Mutating an antibody against a Helicobacter tetratricopeptide repeat protein

The target was a tetratricopeptide repeat protein from an unclassified Helicobacter, possibly a single domain of it. Its site was a helical surface on which charged residues lay beside hydrophobic ones. The binder was an antibody Fv, with each chain numbered sequentially. Binder residues are marked VH or VL, and unmarked residues belong to the target. The complexes were modeled, and every binding outcome was a prediction drawn from them, not a measurement.

Target sequence: MDKHLLASIYDIKGEKEKVVKICRNILDSNPKDKEAEETLRRIATKNIDISELNKDMYNFFIKANSKDELNELERWLIGN

Starting design: VH: EVQLVESGGGLVQPKGSLKLSCAASGFTFSSYEMNWVRQAPGKGLEWVARIDDKSLSYVTYYADSVKDRFTISRDDSQSMLYLQMNNLKTEDTAMYYCVRGLNAYWGQGTSVTVSS VL: DIQMTQSPASLSASVGETVTITCRASGNILYLLAWFQQKQGKSPQLLVYNANNLADGVPSRFSGSGSGTQYSLKINSLQPEDFGSYYCQHVLRAPSTFGGGTKLEIK

The two are predicted to dock like this:
Amino acid sequence: MDKHLLASIYDIKGEKEKVVKICRNILDSNPKDKEAEETLRRIATKNIDISELNKDMYNFFIKANSKDELNELERWLIGN
Amino acid sequence: EVQLVESGGGLVQPKGSLKLSCAASGFTFSSYEMNWVRQAPGKGLEWVARIDDKSLSYVTYYADSVKDRFTISRDDSQSMLYLQMNNLKTEDTAMYYCVRGLNAYWGQGTSVTVSS
Amino acid sequence: DIQMTQSPASLSASVGETVTITCRASGNILYLLAWFQQKQGKSPQLLVYNANNLADGVPSRFSGSGSGTQYSLKINSLQPEDFGSYYCQHVLRAPSTFGGGTKLEIK
Repeated sequence: MDKHLLASIYDIKGEKEKVVKICRNILDSNPKDKEAEETLRRIATKNIDISELNKDMYNFFIKANSKDELNELERWLIGN
Repeated sequence: EVQLVESGGGLVQPKGSLKLSCAASGFTFSSYEMNWVRQAPGKGLEWVARIDDKSLSYVTYYADSVKDRFTISRDDSQSMLYLQMNNLKTEDTAMYYCVRGLNAYWGQGTSVTVSS
Repeated sequence: DIQMTQSPASLSASVGETVTITCRASGNILYLLAWFQQKQGKSPQLLVYNANNLADGVPSRFSGSGSGTQYSLKINSLQPEDFGSYYCQHVLRAPSTFGGGTKLEIK
């Protein structure tokens, strides 16, 4: 699985410690990875109010934990 | 209760070798990155090495001052962290700490003295 | 590699005063900065992680702040038990370097 996609999934699920762990791993291999830097900056400075935007999609995101569910989430993100 | 207990320190001559151990308990050891940090007498803290957890394939990282002389390793089945130190120099004299993750929990340290 | 410059190297203050210790990074560390307290003869203990989150059991008179390359630890209403050394560390990527330390002495 793409590490940037996995970090985004954990970010949506509210698992900040896992997001930091993945982004640090990316930056250890590639110190100039801008997407990992943006992800870390975003989680440090932003509050997300998902309940006002799309409650059904939020619930799917926080419960997605299988390869099939993660692949469906990826297709949804790409298709939108 | 998280516990980290270092051992294996002692007095060693220059160019000698020493292996430090850290026994971990009170948490799921395989889920955490582990670090060695040292402090020379009367000096500040110096990061030495890191080993990632199982989910990141146990990748290792070293400070330039110890690269190619020190090897960090772990045994998740025994909840043990190790530091193999070869070709020791007097500047490696320090208290060596076992540290979990992003430095949230520290052991009491084990003392290494490198002297002729 | 990212270098951490910590100031002041030493500081004297009276009980009840407010003190501030600063760390400057040679590159953006994206809030991935920790503060540690080390009392004489003891292991360091985590005070603050991710720049501004207090570790469990740390009194609310401690606070961390900053962004980018500049970070600070503030101790309000200094207490006798706050005497010791303080270190910052970035944990963005290896090598995860420490600042040079600040020795806090009570007048």

At the start, VH Glu33 formed a salt bridge with Arg24, and VH Asp53 another with Lys21. VL Leu30, Tyr31 and Leu32 covered a patch running from Val20 to Thr45, and the backbone of VL Val91 hydrogen-bonded to Arg24.

In the first round, VH R50Y, VH N103V and VL N50W likely made the binder far tighter. VH Arg50 had bridged to Asp28 while sitting near the like charge of Arg24, which the tyrosine only brushed. Neither asparagine had held a steady contact, whereas VH Val103 packed on Glu17 and VL Trp50 spread over Lys16, Glu17, Val20 and Ile43. The pose shifted, bringing VL Tyr31 onto Arg41 and loosening the VH contacts with Asn25 and Asp28. Newly buried surface plausibly outweighed these losses, though no mutation could be credited alone. All three were carried forward.

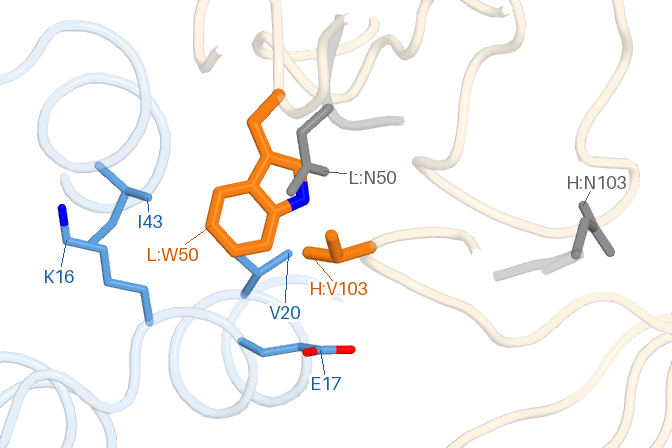
VL N50W and VH N103V near Lys16, Glu17, Val20 and Ile43, with old side chains gray, new ones orange and target residues blue. Each close-up shows one of several predicted models, with close polar atoms joined by dashes; the description keeps to bonds found in a majority of the models.

For VH Y32M with VL L92Y, the predicted verdict was unfavorable. The methionine grazed Lys21 as well as Glu17, and the tyrosine grazed Leu27 as well as Arg24. These faint contacts did not explain the decline, and the pair was dropped.

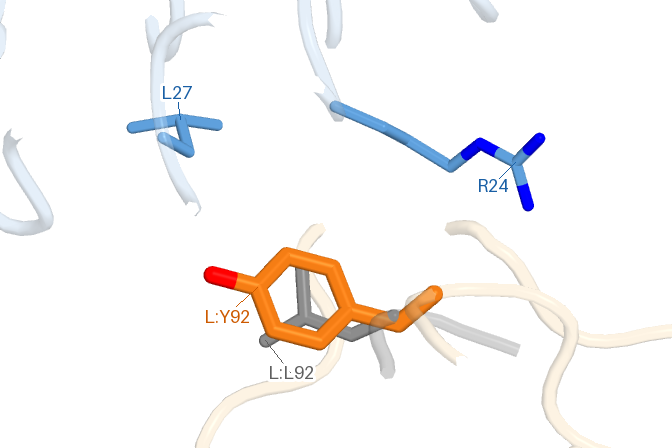
VL L92Y beside Arg24 and Leu27.

The VH D53S and VL L30I variant looked, in the model, neither better nor worse than the best design so far. The serine replaced the salt bridge to Lys21 with a hydrogen bond, while the isoleucine kept Glu37 and Leu40 and added Leu27. Either both mutations were mild or they offset each other, and neither was kept.

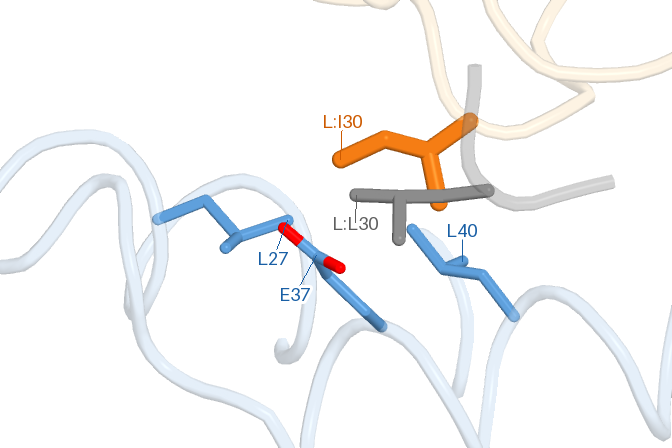
VL L30I with Leu27, Glu37 and Leu40.

Carrying VH S31D, VH L102A and VL L32N, the binder was predicted to bind far worse, and no reliable pose emerged. VH Ser31 had merely skimmed Lys21, but VH Leu102 in CDR-H3 had packed on Glu17, Val20, Lys21 and Arg24, and VL Leu32 on Val20, Arg24 and Leu40. Replacing both leucines probably disrupted the hydrophobic center of the interface.

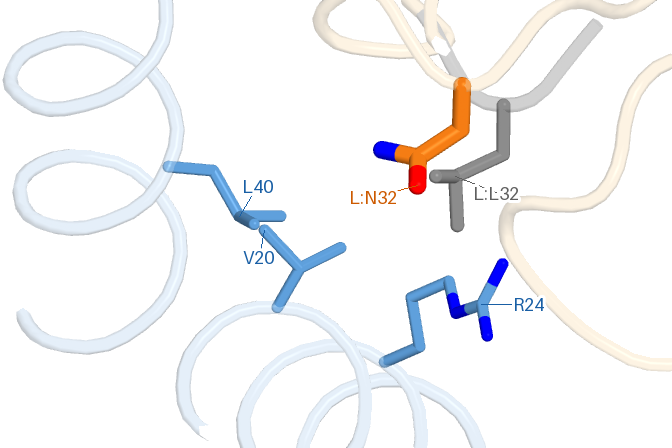
VL L32N at Val20, Arg24 and Leu40.

With VL L30V and VL R93Q, the modeled interaction roughly kept its strength. The valine held Glu37 and Leu40 and reached Leu27, while the glutamine gave up only a glancing contact with Asp28. VH Tyr32 gained a hydrogen bond to Glu17, but some packing was lost, including that of VL Leu32 on Val20. The best design so far stood.

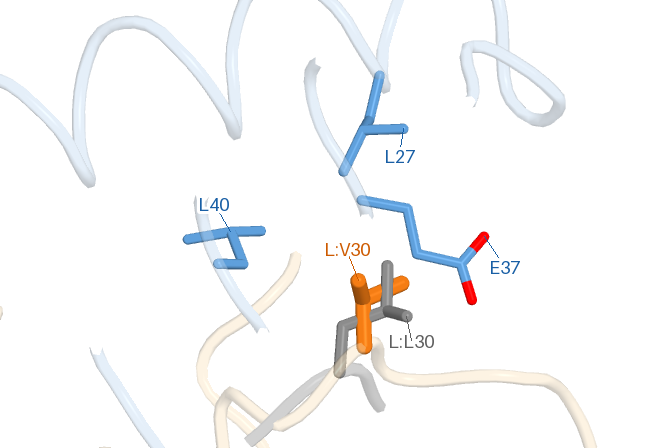
VL L30V among Leu27, Glu37 and Leu40.

VH D52S, G101Y and L102V likely made the binder looser. The serine lost a faint contact with Lys21. VH Tyr101 packed on Arg24, where the glycine had only brushed Glu17, but VH Val102 kept none of the leucine's contacts. New hydrogen bonds to Lys21 and Arg24 elsewhere apparently could not compensate.

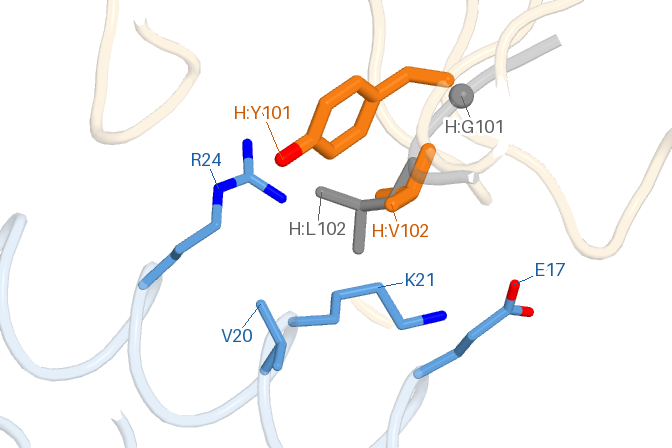
VH L102V and G101Y near Glu17, Val20, Lys21 and Arg24.

For VH L102F with VL Y31F, the computed verdict was strongly unfavorable, and the complex could not be placed with confidence. The leucine had lain against the helix bearing Glu17 and Lys21, and the tyrosine on Arg41, Ala44 and Thr45. Both replacements were hydrophobic, so hydrophobicity alone seemed insufficient.

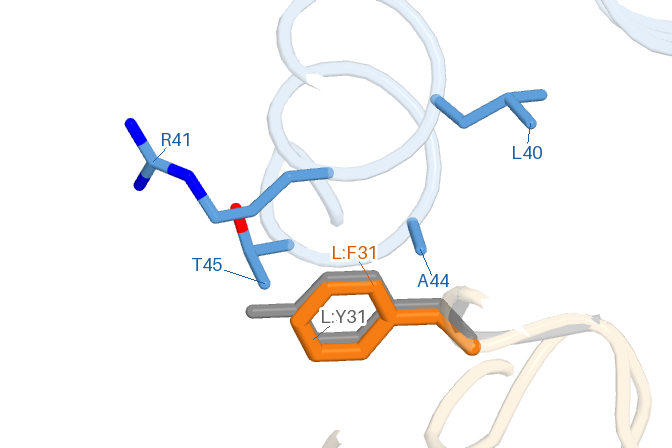
VL Y31F beside Leu40, Arg41, Ala44 and Thr45.

The VL L30V and L32P variant looked like a far worse binder in the prediction, with no dependable pose. Since the valine had been tolerated earlier, suspicion fell on the proline. It removed the leucine that covered Val20, Arg24 and Leu40, and may also have distorted CDR-L1.

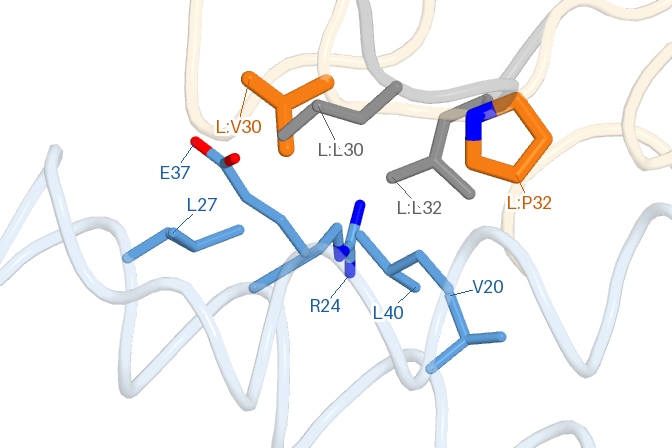
VL L30V and L32P, laid onto the earlier design's pose, with Val20, Arg24, Leu27, Glu37 and Leu40.

Carrying VH L56T and L102F, the binder was expected to bind worse than the best design so far. The threonine lost light contacts with Lys21 and Asn25. The phenylalanine kept Glu17 but not Val20, Lys21 or Arg24, suggesting that its flat ring fitted poorly where leucine had sat.

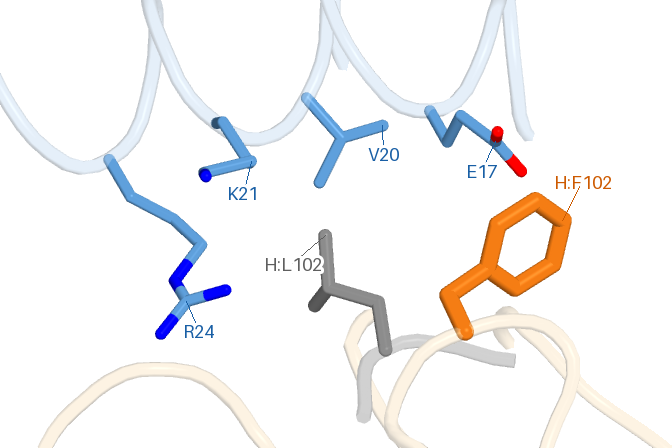
VH L102F with Glu17, Val20, Lys21 and Arg24.

With VH S31A, Y50K and L56Q, the predicted interaction was about as strong as before. The alanine still skimmed Lys21, and the glutamine Lys21 and Asn25. The lysine put a positive charge back near Arg24 without evident net cost, which argued against charge relief as the main source of the first round's gain. None was retained.

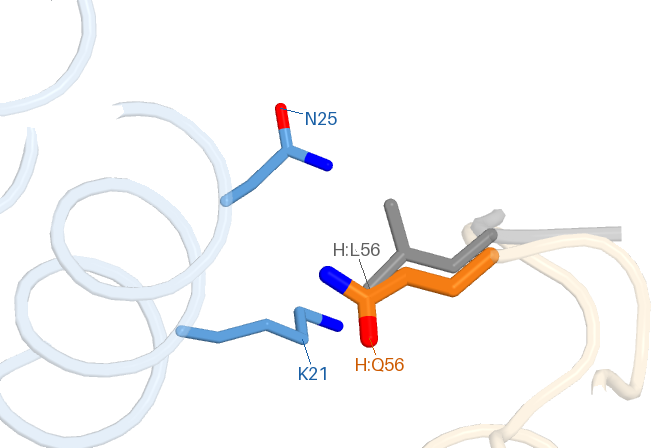
VH L56Q next to Lys21 and Asn25.

VH D53S, VL W50N and VL V91T likely made the binder far looser, and left its position uncertain. The serine had been tolerated before, which pointed to the VL mutations. Losing the tryptophan's cover over Lys16, Glu17, Val20 and Ile43 was a plausible cause, although the threonine might also have disturbed the backbone hydrogen bond to Arg24.

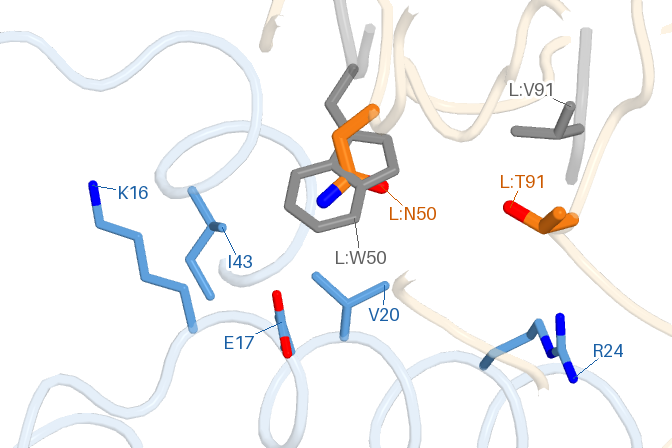
VL W50N and V91T near Lys16, Glu17, Val20, Arg24 and Ile43.

For VH D53S, VH L102G and VL V91Y, the predicted verdict was heavily unfavorable, again without a trustworthy pose. Besides giving up a salt bridge to Lys21, the variant stripped the side chain from VH position 102 and put a bulky ring where the VL backbone met Arg24. Lost packing, a looser loop or crowding could each have contributed.

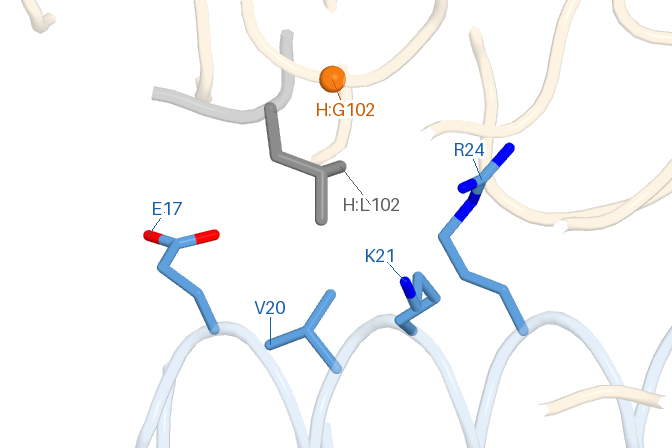
VH L102G facing Glu17, Val20, Lys21 and Arg24.

The VH L56Y and VL I29V variant looked like a better binder in the model. Where leucine had only grazed Lys21 and Asn25, the tyrosine packed on both, and an aromatic face is well suited to the hydrocarbon stem of a lysine. Lys21 also exchanged its salt bridge with VH Asp53 for one with VH Glu33. VL position 29 made no steady contact in either form, so the tyrosine was the likelier contributor. Both mutations were carried forward.

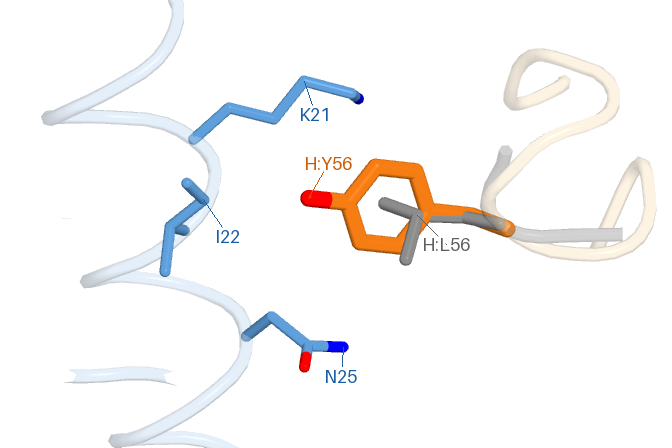
VH L56Y with Lys21, Ile22 and Asn25.

Carrying VH Y50W, VH Y56R and VL L92Y, the binder was predicted to bind worse. The tryptophan lost light contacts with Lys21 and Arg24, and the VL tyrosine only brushed Arg24 and Leu27. The arginine kept Asn25 and bridged to Asp28 but left Lys21. Further salt bridges formed at Glu17 and Lys21, while VH Leu102 lost its packing and backbone hydrogen bond at Glu17. The added ion pairs apparently did not repay the lost fit.

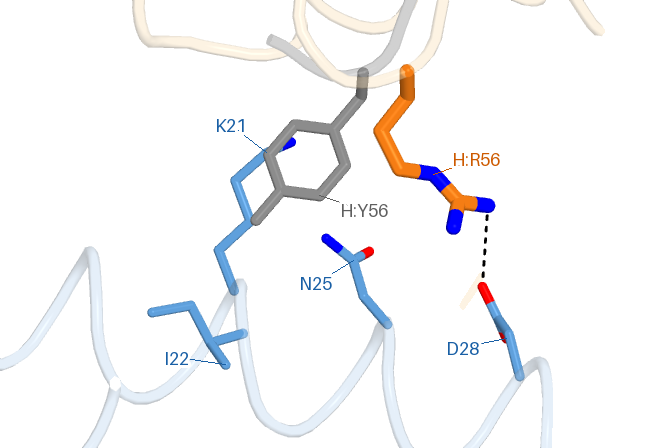
VH Y56R among Lys21, Ile22, Asn25 and Asp28.

With VH S31D and L102P, the modeled interaction gained strength. VH position 31 had no steady contact before or after. The proline packed on Glu17 and Lys21, giving up Val20 and Arg24. The backbone hydrogen bond to Glu17, which proline cannot donate, passed to VH Val103, and VH Asp53 regained its bridge to Lys21. The ring may have held CDR-H3 in a suitable shape, though the aspartate could also have helped near this basic surface. Both were carried forward.

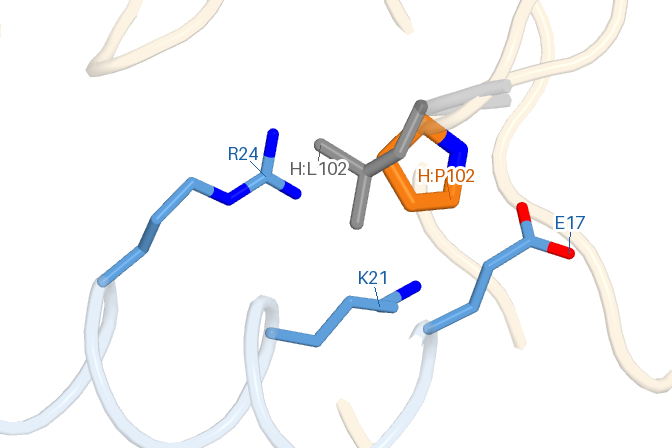
VH L102P with Glu17, Lys21 and Arg24, the old binder laid onto the new pose.

VH D52G, VH Y56D and VL W50E likely made the binder much looser. The glycine removed a salt bridge to Lys21, and the aspartate traded packing on Lys21 and Asn25 for a hydrogen bond to Asn25. The glutamate only skimmed Val20, leaving bare the tryptophan's patch, which by then included Ala44. The pose shifted and VH Pro102 lost its packing. Acidic groups seemed poor substitutes for the two rings.

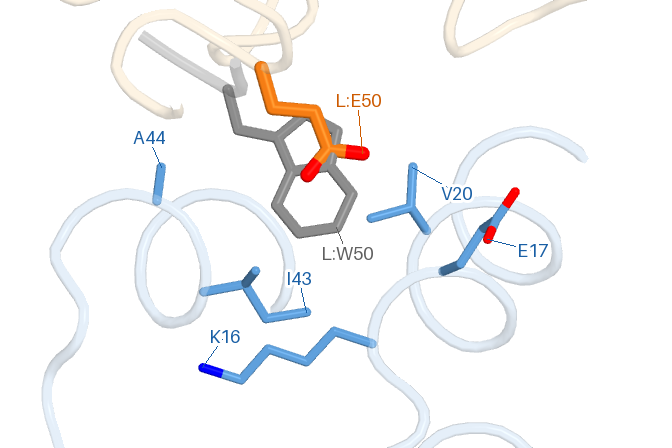
VL W50E near Lys16, Glu17, Val20, Ile43 and Ala44.

For VH Y50F with VL N52D, the computed verdict was unfavorable. The phenylalanine brushed Lys21 and Arg24 as tyrosine had, the aspartate lost faint contacts with Ala44 and Thr45, and VH Asp53 no longer bridged to Lys21. These small differences did not reveal which mutation was responsible.

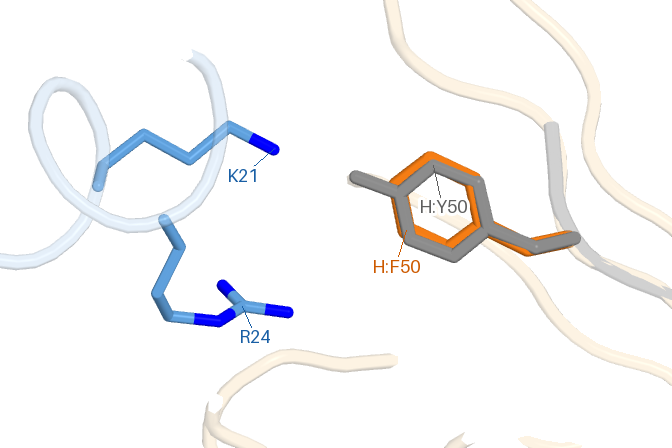
VH Y50F beside Lys21 and Arg24, the old binder laid onto the new pose.

The VL L30F and Y31W variant looked, by prediction, much like the best design so far. The phenylalanine kept Glu37 and exchanged Leu40 for Leu27. The tryptophan kept Arg41 and Ala44, left Thr45 and took up Glu37 and Leu40. The rings seemed to redistribute the packing without improving it, and were not kept.

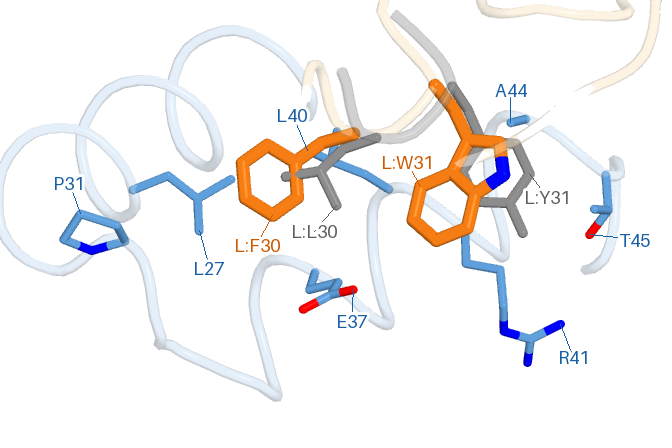
VL Y31W and L30F with Leu27, Pro31, Glu37, Leu40, Arg41, Ala44 and Thr45.

The best design overall came from the fifteenth round and was predicted to bind far better than the start, with a confidently modeled interface. It carried VH S31D, R50Y, L56Y, L102P and N103V, and VL I29V and N50W.

Final design: VH: EVQLVESGGGLVQPKGSLKLSCAASGFTFSDYEMNWVRQAPGKGLEWVAYIDDKSYSYVTYYADSVKDRFTISRDDSQSMLYLQMNNLKTEDTAMYYCVRGPVAYWGQGTSVTVSS VL: DIQMTQSPASLSASVGETVTITCRASGNVLYLLAWFQQKQGKSPQLLVYWANNLADGVPSRFSGSGSGTQYSLKINSLQPEDFGSYYCQHVLRAPSTFGGGTKLEIK

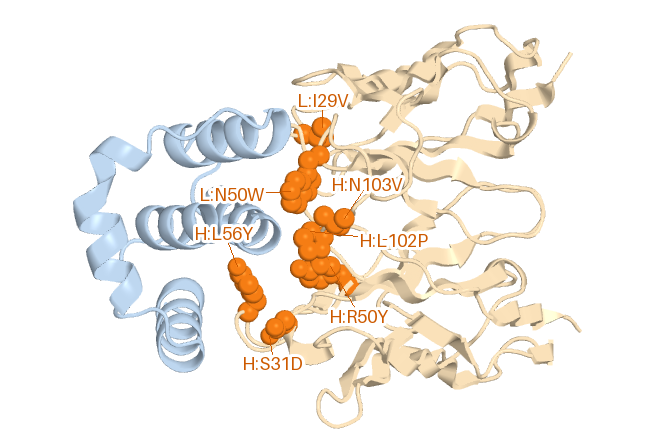
The whole final complex, with the target pale blue, the binder pale orange and side chains that differ from the start as orange spheres.

The predictions favored broad packing on the helices, flanked by acidic partners for the target's basic residues. On VL, this meant Trp50 over Lys16, Glu17, Val20, Ile43 and Ala44, Leu32 over Val20, Arg24 and Leu40, and the Val91 backbone bonded to Arg24. VL position 30 accepted several hydrophobic side chains, and position 31 tyrosine or tryptophan. On VH, it meant Tyr56 against Lys21 and Asn25, Val103 at Glu17, and proline, or otherwise leucine, at position 102, reaching both Glu17 and Lys21. VH Glu33, Asp52 and Asp53 surrounded Lys21, with VH Glu33 also pairing with Arg24.

Since mutations always came in groups, the cautions applied to combinations. The models disfavored variants with glycine, alanine, valine or phenylalanine at VH position 102, asparagine or proline at VL position 32, a replacement for VL Val91, or a polar or charged residue in place of VL Trp50 or VH Tyr56.